An arginine sits on a loop of mitochondrial L-2-hydroxyglutarate dehydrogenase, offering a positive charge beside a helical patch of alanines. That surface is our target, and the binder is an 87-residue miniprotein. All structures and effects on binding here are computed, with nothing measured at the bench.

The target sequence: MDVLWLDAESAGASMAVHSRVTGVTAEAARKLVHVEDVNTGERSTVGARWLVNAAGLGAQAVAASIQGVPASSIPPRRLAKGSYFALSGCGAPFSHLIYPLPEDGGLGVHLTIDLGGQAKFGPDVEWVDSIDYSVDPSRGDKFYSAIRSYWPGLRDGALVPSYSGVRPKVSGPGEPAADFVLQGARRGHGVRGLVNLFGIESPGLTASMAIAARVLALLRG

The starting binder: MKLKKDDIIEIDGKDYKIIIPEEVDLNADKPPYPNGVIPLKVEDEDGNKYELIIIAFSYKVKPGTEVEYVLRDKNGNVIKFGIIRLR

The predicted pose of the binder on its target:
């Protein structure tokens, strides 16, 4: 991501941090984005010809705060939590072997080795009703059989809680998996110059560029 | 959980009475609100009308559940937003 930011900055991009969108007023030729500094409470307004809402977990609320966006155009927000567990212990002879991660991840539990050589396993999928990053130790119990399918040597009790993440989804448990949503005016919300992105996870470098090209097309059409 | 016409939703110490719809099930997965984003027309104590948009995290909304909201005036301008606990 550092390379992408450096390229964007060289092309004249600016970044504002600690800033929360409090509402968007629509004018004929532009959007007025109302902003609050979360540290000082100072308020300001930024005019933009085009607006791209990529607020992640906040995308639905931001969309609802944009004048002219019908509530009926806003897809649901679902929360999928993924917990990771670390391999405890030191000096284990097998813990430092390098091997390819399964390409398709068939079990949903991947092995990653950080720069310090610590093995981490995850994530699982847990549908949650609130944003809470704590890791429930009991979630690790199901990891043992999943990991042992490709590493039978995993010892009982070797997994300890590490970290978690919460991901935005537009579909829930028991529903067909749905792709993220890129919503433009024409077949979506009806507000010219606006693209809403819903259910966008961390797509990686290549997917990020494809998403950007698609967003530009939606802004123009 | 269901909300009905004349139910009161309190936001920052101020009461808003539901005018429309007659009834809504916050856990519905079908039209008109299959996606957990539920617009309500509400009225304050002075008779001023607003659109209160409730954004639920899941299909399991019950009394005590926290939901996100956006309150818009008749012109679509945001008056308030945040998180409220349903009763």
């Amino acid at each position: 991501m550092d390379v992408l930011w450096l390229d964007a900055e060289s092309a004249g991009a600016s970044m504002a941090v600690h800033s929360r969108v409090t509402g968007v007023t629509a004018e004929a030729a532009r959007k007025l984005v109302h902003v609050e500094d979360v540290n000082t409470g100072e308020r300001s307004t930024v005019g933009a010809r085009w607006l791209v809402n990529a607020a992640g977990l906040g995308a639905q609320a931001v969309a609802a705060s944009i004048q002219g966006v019908p509530a009926s155009s806003i897809p649901p927000r679902r929360l999928a939590k993924g917990s990771y567990f670390a391999l405890s212990g030191c000096g284990a002879p097998f813990s430092h072997l390098i091997y390819p991660l399964p390409e398709d991840g068939g079990l949903g539990v991947h092995l990653t080795i950080d720069l310090g050589g610590q093995a981490k396993f995850g994530p699982d999928v847990e549908w949650v009703d609130s944003i809470d990053y704590s890791v429930d130790p009991s979630r690790g119990d199901k990891f043992y059989s999943a990991i042992r399918s490709y590493w039978p040597g995993l010892r009982d009790g070797a997994l300890v809680p590490s970290y978690s993440g919460v991901r935005p989804k537009v579909s829930g448990p028991g529903e067909p998996a749905a792709d993220f949503v890129l919503q433009g005016a024409r077949r979506g919300h009806g507000v010219r110059g606006l693209v809403n992105l819903f259910g966008i996870e961390s797509p990686g470098l290549t997917a990020s560029m494809a998403i950007a090209a698609r967003v530009l097309a939606l802004l123009r059409g | 959980m269901k909300l009905k016409k004349d139910d009161i939703i309190e936001i920052d110490g101020k009461d808003y009475k539901i005018i429309i719809p007659e009834e809504v099930d916050l856990n519905a997965d079908k039209p008109p609100y299959p996606n957990g984003v539920i617009p309500l027309k509400v009225e304050d104590e002075d008779g001023n009308k607003y659109e209160l948009i409730i954004i639920a995290f899941s299909y399991k909304v019950k009394p005590g559940t926290e939901v996100e909201y956006v309150l818009r005036d008749k012109n679509g301008n945001v008056i308030k937003f945040g998180i409220i606990r349903l009763r």

The arginine is the target's Arg77, which forms a salt bridge with binder Glu68. Nearby, the binder's strands lay Ile53, Ile55 and Val70 over the alanines. Each trial mutates the best design so far, and only mutations from a winning trial are carried forward.

Trial 1, R72V+F81T, gives a predicted loss. On the binder's strands, Arg72 had hydrogen-bonded to the backbone of target Ala64 and Val69, while Phe81 rested against target Arg20 and Thr22. Valine cannot make those bonds and threonine covers less surface, but the variant cannot be placed reliably, so these are only likely causes.

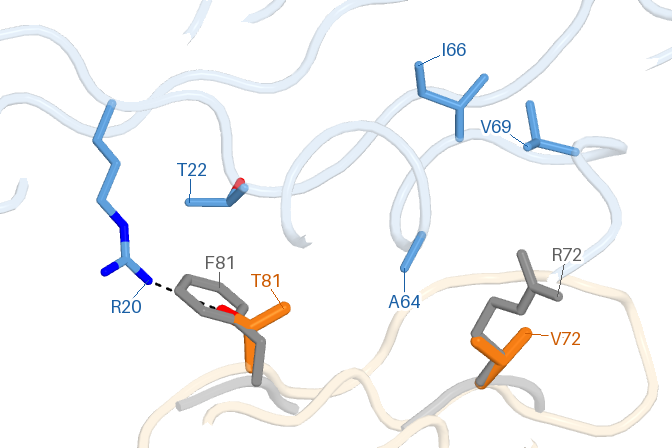
R72V+F81T near target Arg20, Thr22, Ala64 and Val69, with old side chains gray, new ones orange and target residues blue. Here and below, any dashes link polar atoms that lie close in one sampled model; a bond that most other predictions lack is treated as absent in the text.

Trial 2, A56G+N75D, brings a large predicted gain and is kept. Binder loop residue 56 grazes target Arg77 either way, and Asp75 retains the asparagine's backbone hydrogen bond to target Gln67. The contacts don't explain the gain, though glycine's flexibility or the added negative charge might contribute.

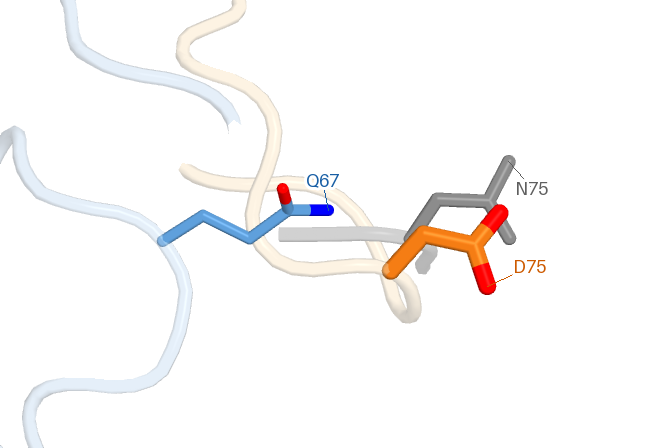
N75D beside target Gln67.

Trial 3, N77I+F81M, yields a predicted gain, and both mutations stay. The loop asparagine only brushed target Thr25 and Gln67, whereas isoleucine settles against Thr25. Methionine keeps the phenylalanine's contact with target Thr22 and adds Ala61 and Ser65, while binder Val70 also reaches that alanine. Fuller packing is a plausible reason.

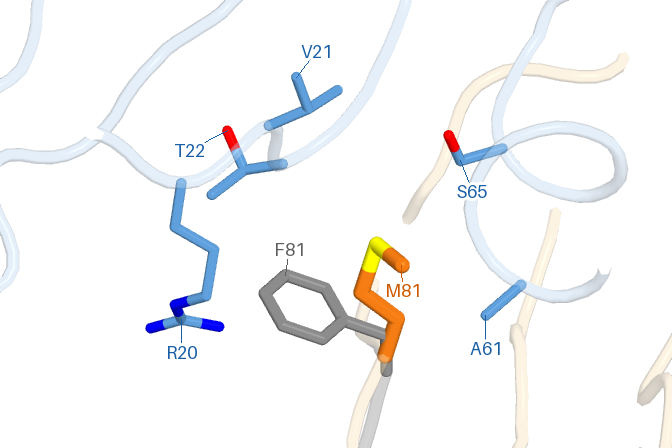
F81M with target Thr22, Ala61 and Ser65.

In trial 4, E51H+Y59W, we see a large predicted loss. Binder strand residue 51 gives up a faint touch on target Ala71. Loop residue 59 lay against target Pro173 as tyrosine, but meets target Arg78 as tryptophan. Binder Tyr33, Ile53 and Val70 also lose contacts, suggesting that the interface shifts, perhaps around the larger ring.

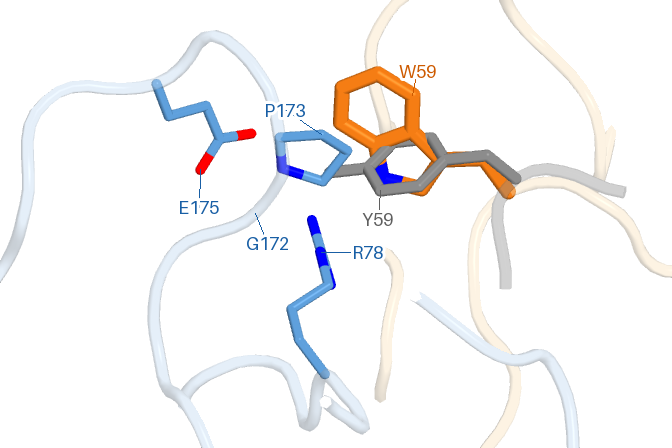
Y59W among target Arg78, Pro173 and Glu175.

Trial 5, E68Q+V78K, produces a large predicted loss. Neutral glutamine reduces the salt bridge with target Arg77 to a hydrogen bond. Binder Val78 had leaned on target Ser65, and the lysine finds no lasting partner, although binder Ile79 picks up that serine. Either mutation could be responsible.

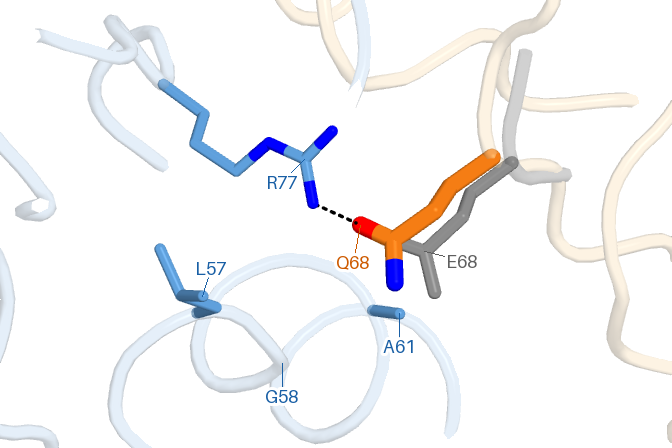
E68Q with target Leu57, Ala61 and Arg77.

Trial 6 is Y33G+E51D, a predicted loss. Glycine removes the loop ring that lay against target Glu175, and the shorter aspartate no longer skims target Ala71. Binder Ile53 and Val70 also slip off target Ala71 and Ala61, respectively, so thinner packing may be the cost.

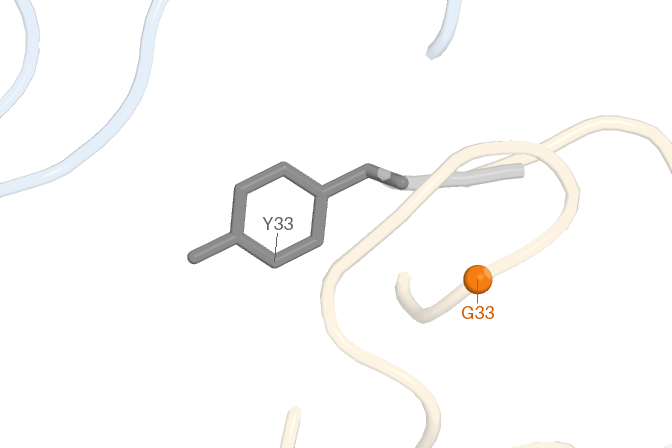
Y33G, with the old binder laid onto the new pose.

For trial 7, V37I+V70M, the predicted loss is large. These strand valines had fitted against the target, Val37 at its Ile74 and Val70 at its Ala61 and Ala64. Both replacements are hydrophobic but bigger, which suggests crowding, though there is no dependable model of the complex to check.

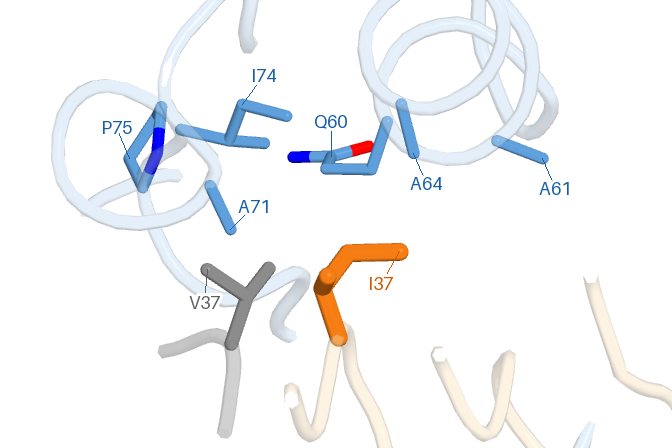
V37I near target Gln60, Ala71 and Ile74.

Trial 8, Y59F+R72L, comes out as a predicted loss. Phenylalanine stays on target Pro173, and adds contact with target Arg78 and a backbone hydrogen bond to Asp129. Leucine, however, merely grazes target Ala64, and binder Ile53 leaves target Ala71. Losing the arginine's hydrogen bonds may outweigh the additions.

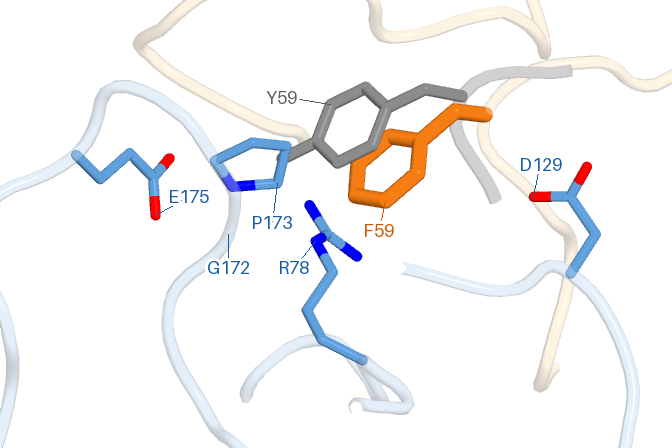
Y59F with target Arg78, Asp129 and Pro173.

Trial 9, Y33N+G36R, leads to a large predicted loss. Asparagine fails to replace the tyrosine's packing against target Glu175. Binder Gly36 had lightly touched target Pro76, Arg77 and Arg78, while its replacement brushes only the proline. A bulky positive side chain may be unwelcome so near the target's arginines.

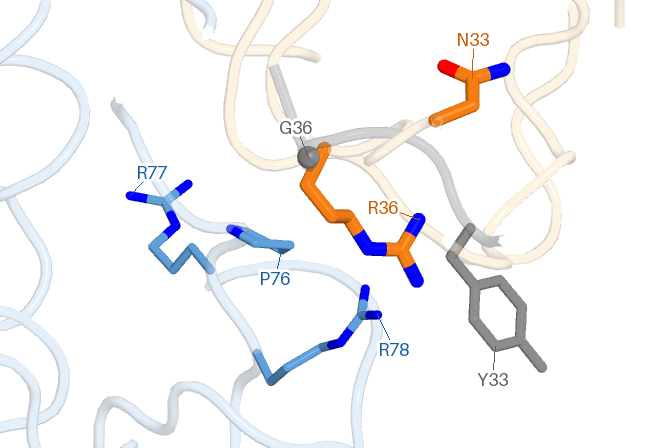
Y33N+G36R near target Pro76, Arg77 and Arg78, with the old binder laid onto the new pose.

With trial 10, G56A+Y59F, comes a predicted loss. The restored alanine skims target Arg77 just as glycine did, and phenylalanine adds target Arg78 to its Pro173 contact. Binder Lys60 reaches target Asp129, but binder Tyr33 leaves target Glu175. These mixed changes offer no clear explanation.

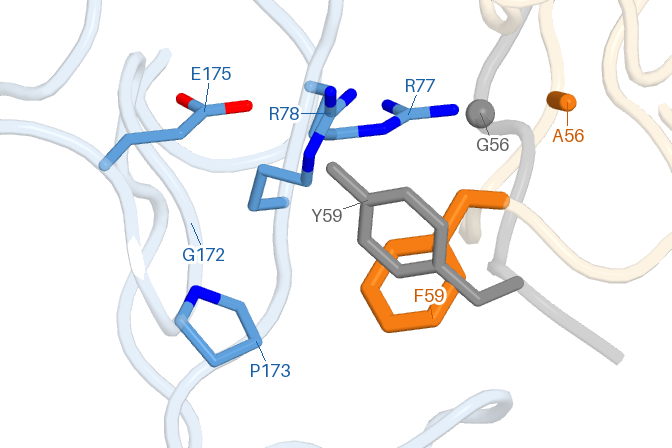
G56A+Y59F with target Arg77, Arg78, Pro173 and Glu175.

Trial 11, S58D+R72A, shows a large predicted loss, and the binder's placement becomes uncertain. Binder Ser58 had sat against target Asp129, where another aspartate could be repelled. Alanine, meanwhile, cannot supply the arginine's hydrogen bonds to the target backbone.

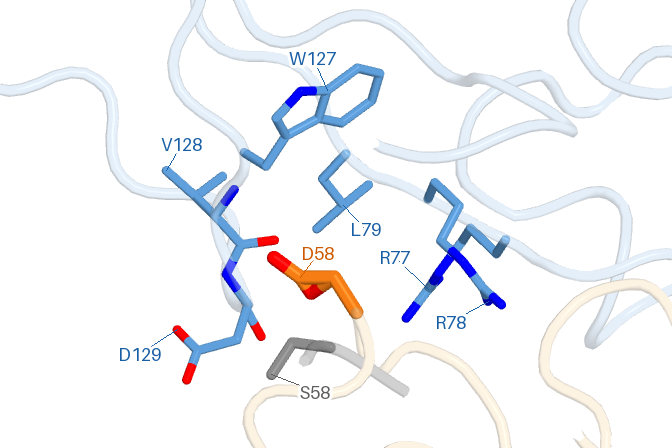
S58D near target Arg77, Arg78 and Asp129, with the variant laid onto the earlier design's pose.

Trial 12, N27D+F57P, delivers a predicted gain and becomes the best design so far. Binder residue 27 has no stable target contact in either form. Binder Phe57 by now only brushes target Arg77 and Arg78, whereas proline rests against target Asp129. Elsewhere, binder Pro34 gains a backbone hydrogen bond to target Arg78, and binder Asn35 and Val37 meet target Pro76 and Gln60, respectively, though binder Met81 leaves target Ala61. Proline may stiffen its loop in a useful shape, but its effect is not isolated.

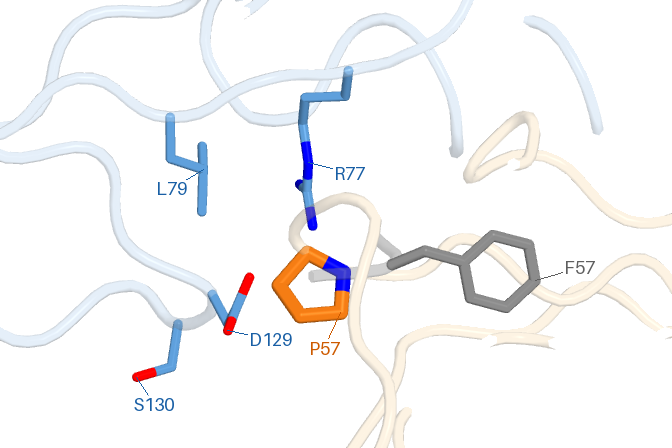
F57P near target Arg77, Leu79 and Asp129, with the old binder laid onto the new pose.

Trial 13, Y59G+E68F, results in a large predicted loss. Glycine gives up the tyrosine's contact with target Pro173 and scarcely reaches Asp129. Phenylalanine lies against target Gly58, Ala61 and Arg77, but cannot form the salt bridge. Binder Asn35 gains hydrogen bonds to the target backbone as binder Pro34 loses its bond. The new contacts apparently do not replace the old.

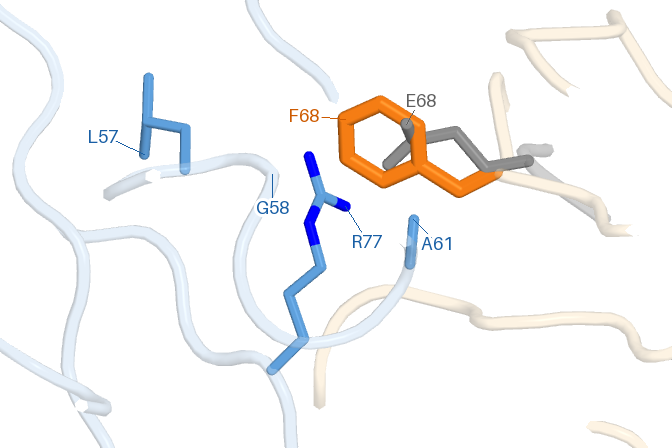
E68F with target Gly58, Ala61 and Arg77.

In trial 14, G56W+G76L, the outcome is a large predicted loss. These loop glycines had just grazed target Arg77 and Gln67, respectively. No trustworthy arrangement emerges for the variant, but bulky side chains could crowd the interface or distort the loops.

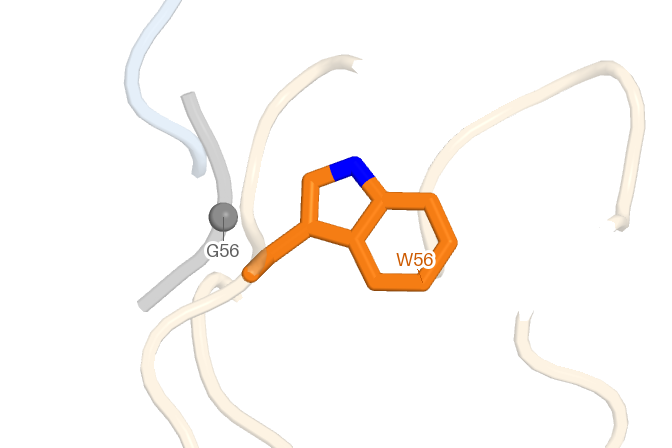
G56W in the binder.

Trial 15, K60F+E68D, registers a predicted loss. Binder loop residue 60 hardly touches target Asp129 in either form, and aspartate preserves the salt bridge to target Arg77. Binder Met81 regains target Ala61, but binder Tyr33 and Val37 lose target Pro173 and Gln60, respectively. Perhaps the shorter acid holds its partner at the expense of packing elsewhere.

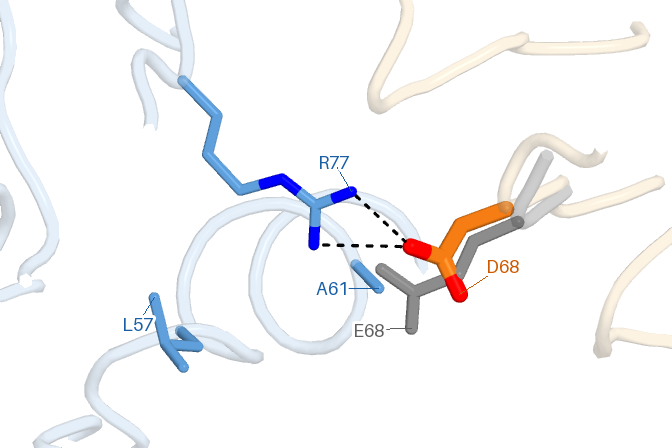
E68D beside target Leu57, Ala61 and Arg77.

Trial 16, S58R+V70L, carries a large predicted loss. Binder Ser58 had been hydrogen-bonding to target Asp129, with binder Val70 nestled against target Ala61, Ala64 and Ser65. The larger replacements may not fit, although the modelled complex is too uncertain to tell.

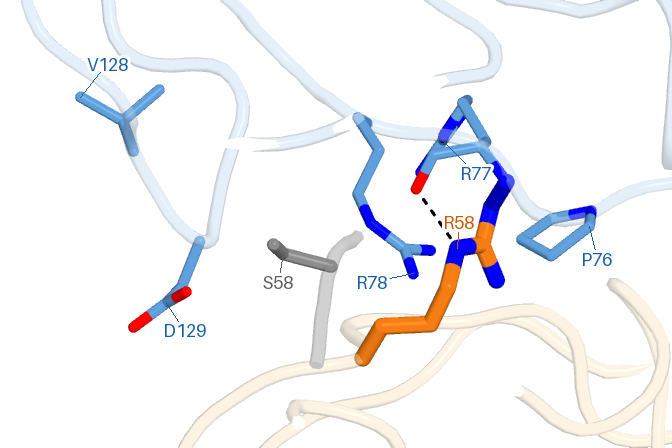
S58R near target Arg77, Arg78 and Asp129.

Trial 17, I55M+E68S, gives a large predicted loss, with no reliable placement on the target. A flexible methionine replaces the branched strand residue that covered target Gln60 and Ala61, and serine lacks the charge to pair with target Arg77. Both changes may contribute.

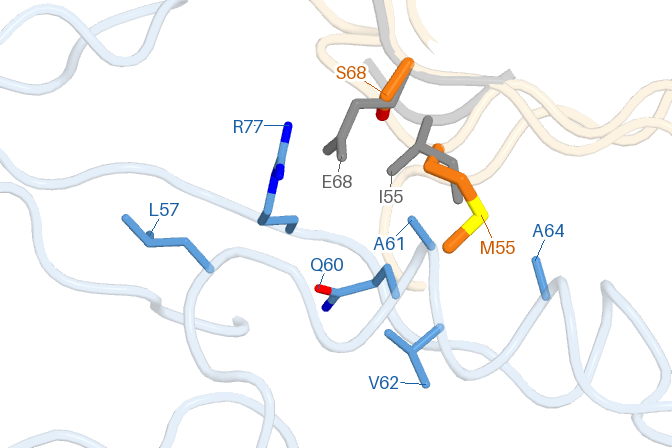
I55M+E68S near target Gln60, Ala61 and Arg77, with the variant laid onto the earlier design's pose.

The overall best is therefore the design from trial 12. It carries N27D+A56G+F57P+N75D+N77I+F81M and represents a large predicted gain over the start, with a confidently modelled interface.

Its sequence: MKLKKDDIIEIDGKDYKIIIPEEVDLDADKPPYPNGVIPLKVEDEDGNKYELIIIGPSYKVKPGTEVEYVLRDKDGIVIKMGIIRLR

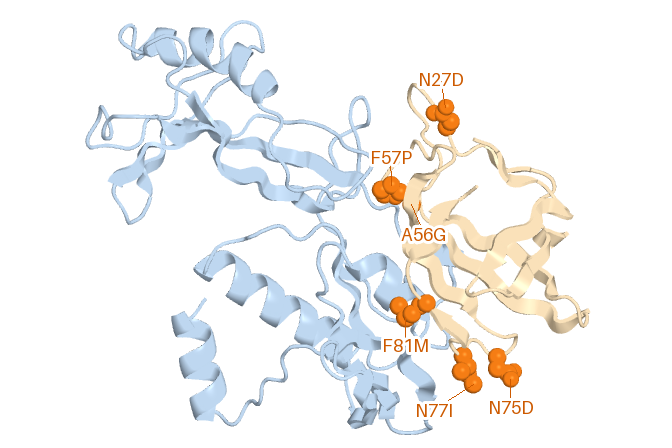
The final complex, with the target pale blue, the binder pale orange and side chains that differ from the start as orange spheres.

So what does this target want? Mutations come in pairs here, so each single-position preference is an inference. On the binder's strands, the predictions favor compact hydrophobic side chains, Val37, Ile53, Ile55 and Val70, over the target's alanine patch and Ile74. They favor glutamate at binder position 68 to pair with target Arg77, and arginine at binder position 72 to hydrogen-bond to the target backbone. Binder Ile77, Val78 and Met81 extend the nonpolar packing toward target Thr22, Thr25 and Ser65, with binder Asp75 beside target Gln67.

Near target Arg77 and Asp129, the predictions favor a binder loop of small residues, Gly56, Pro57 and Ser58, while binder Tyr33 and Tyr59 cover the target loop around Pro173. They argue against replacing those tyrosines, shortening or neutralizing binder Glu68, removing binder Arg72, or adding bulk at binder positions 36, 37, 56, 58, 70 and 76.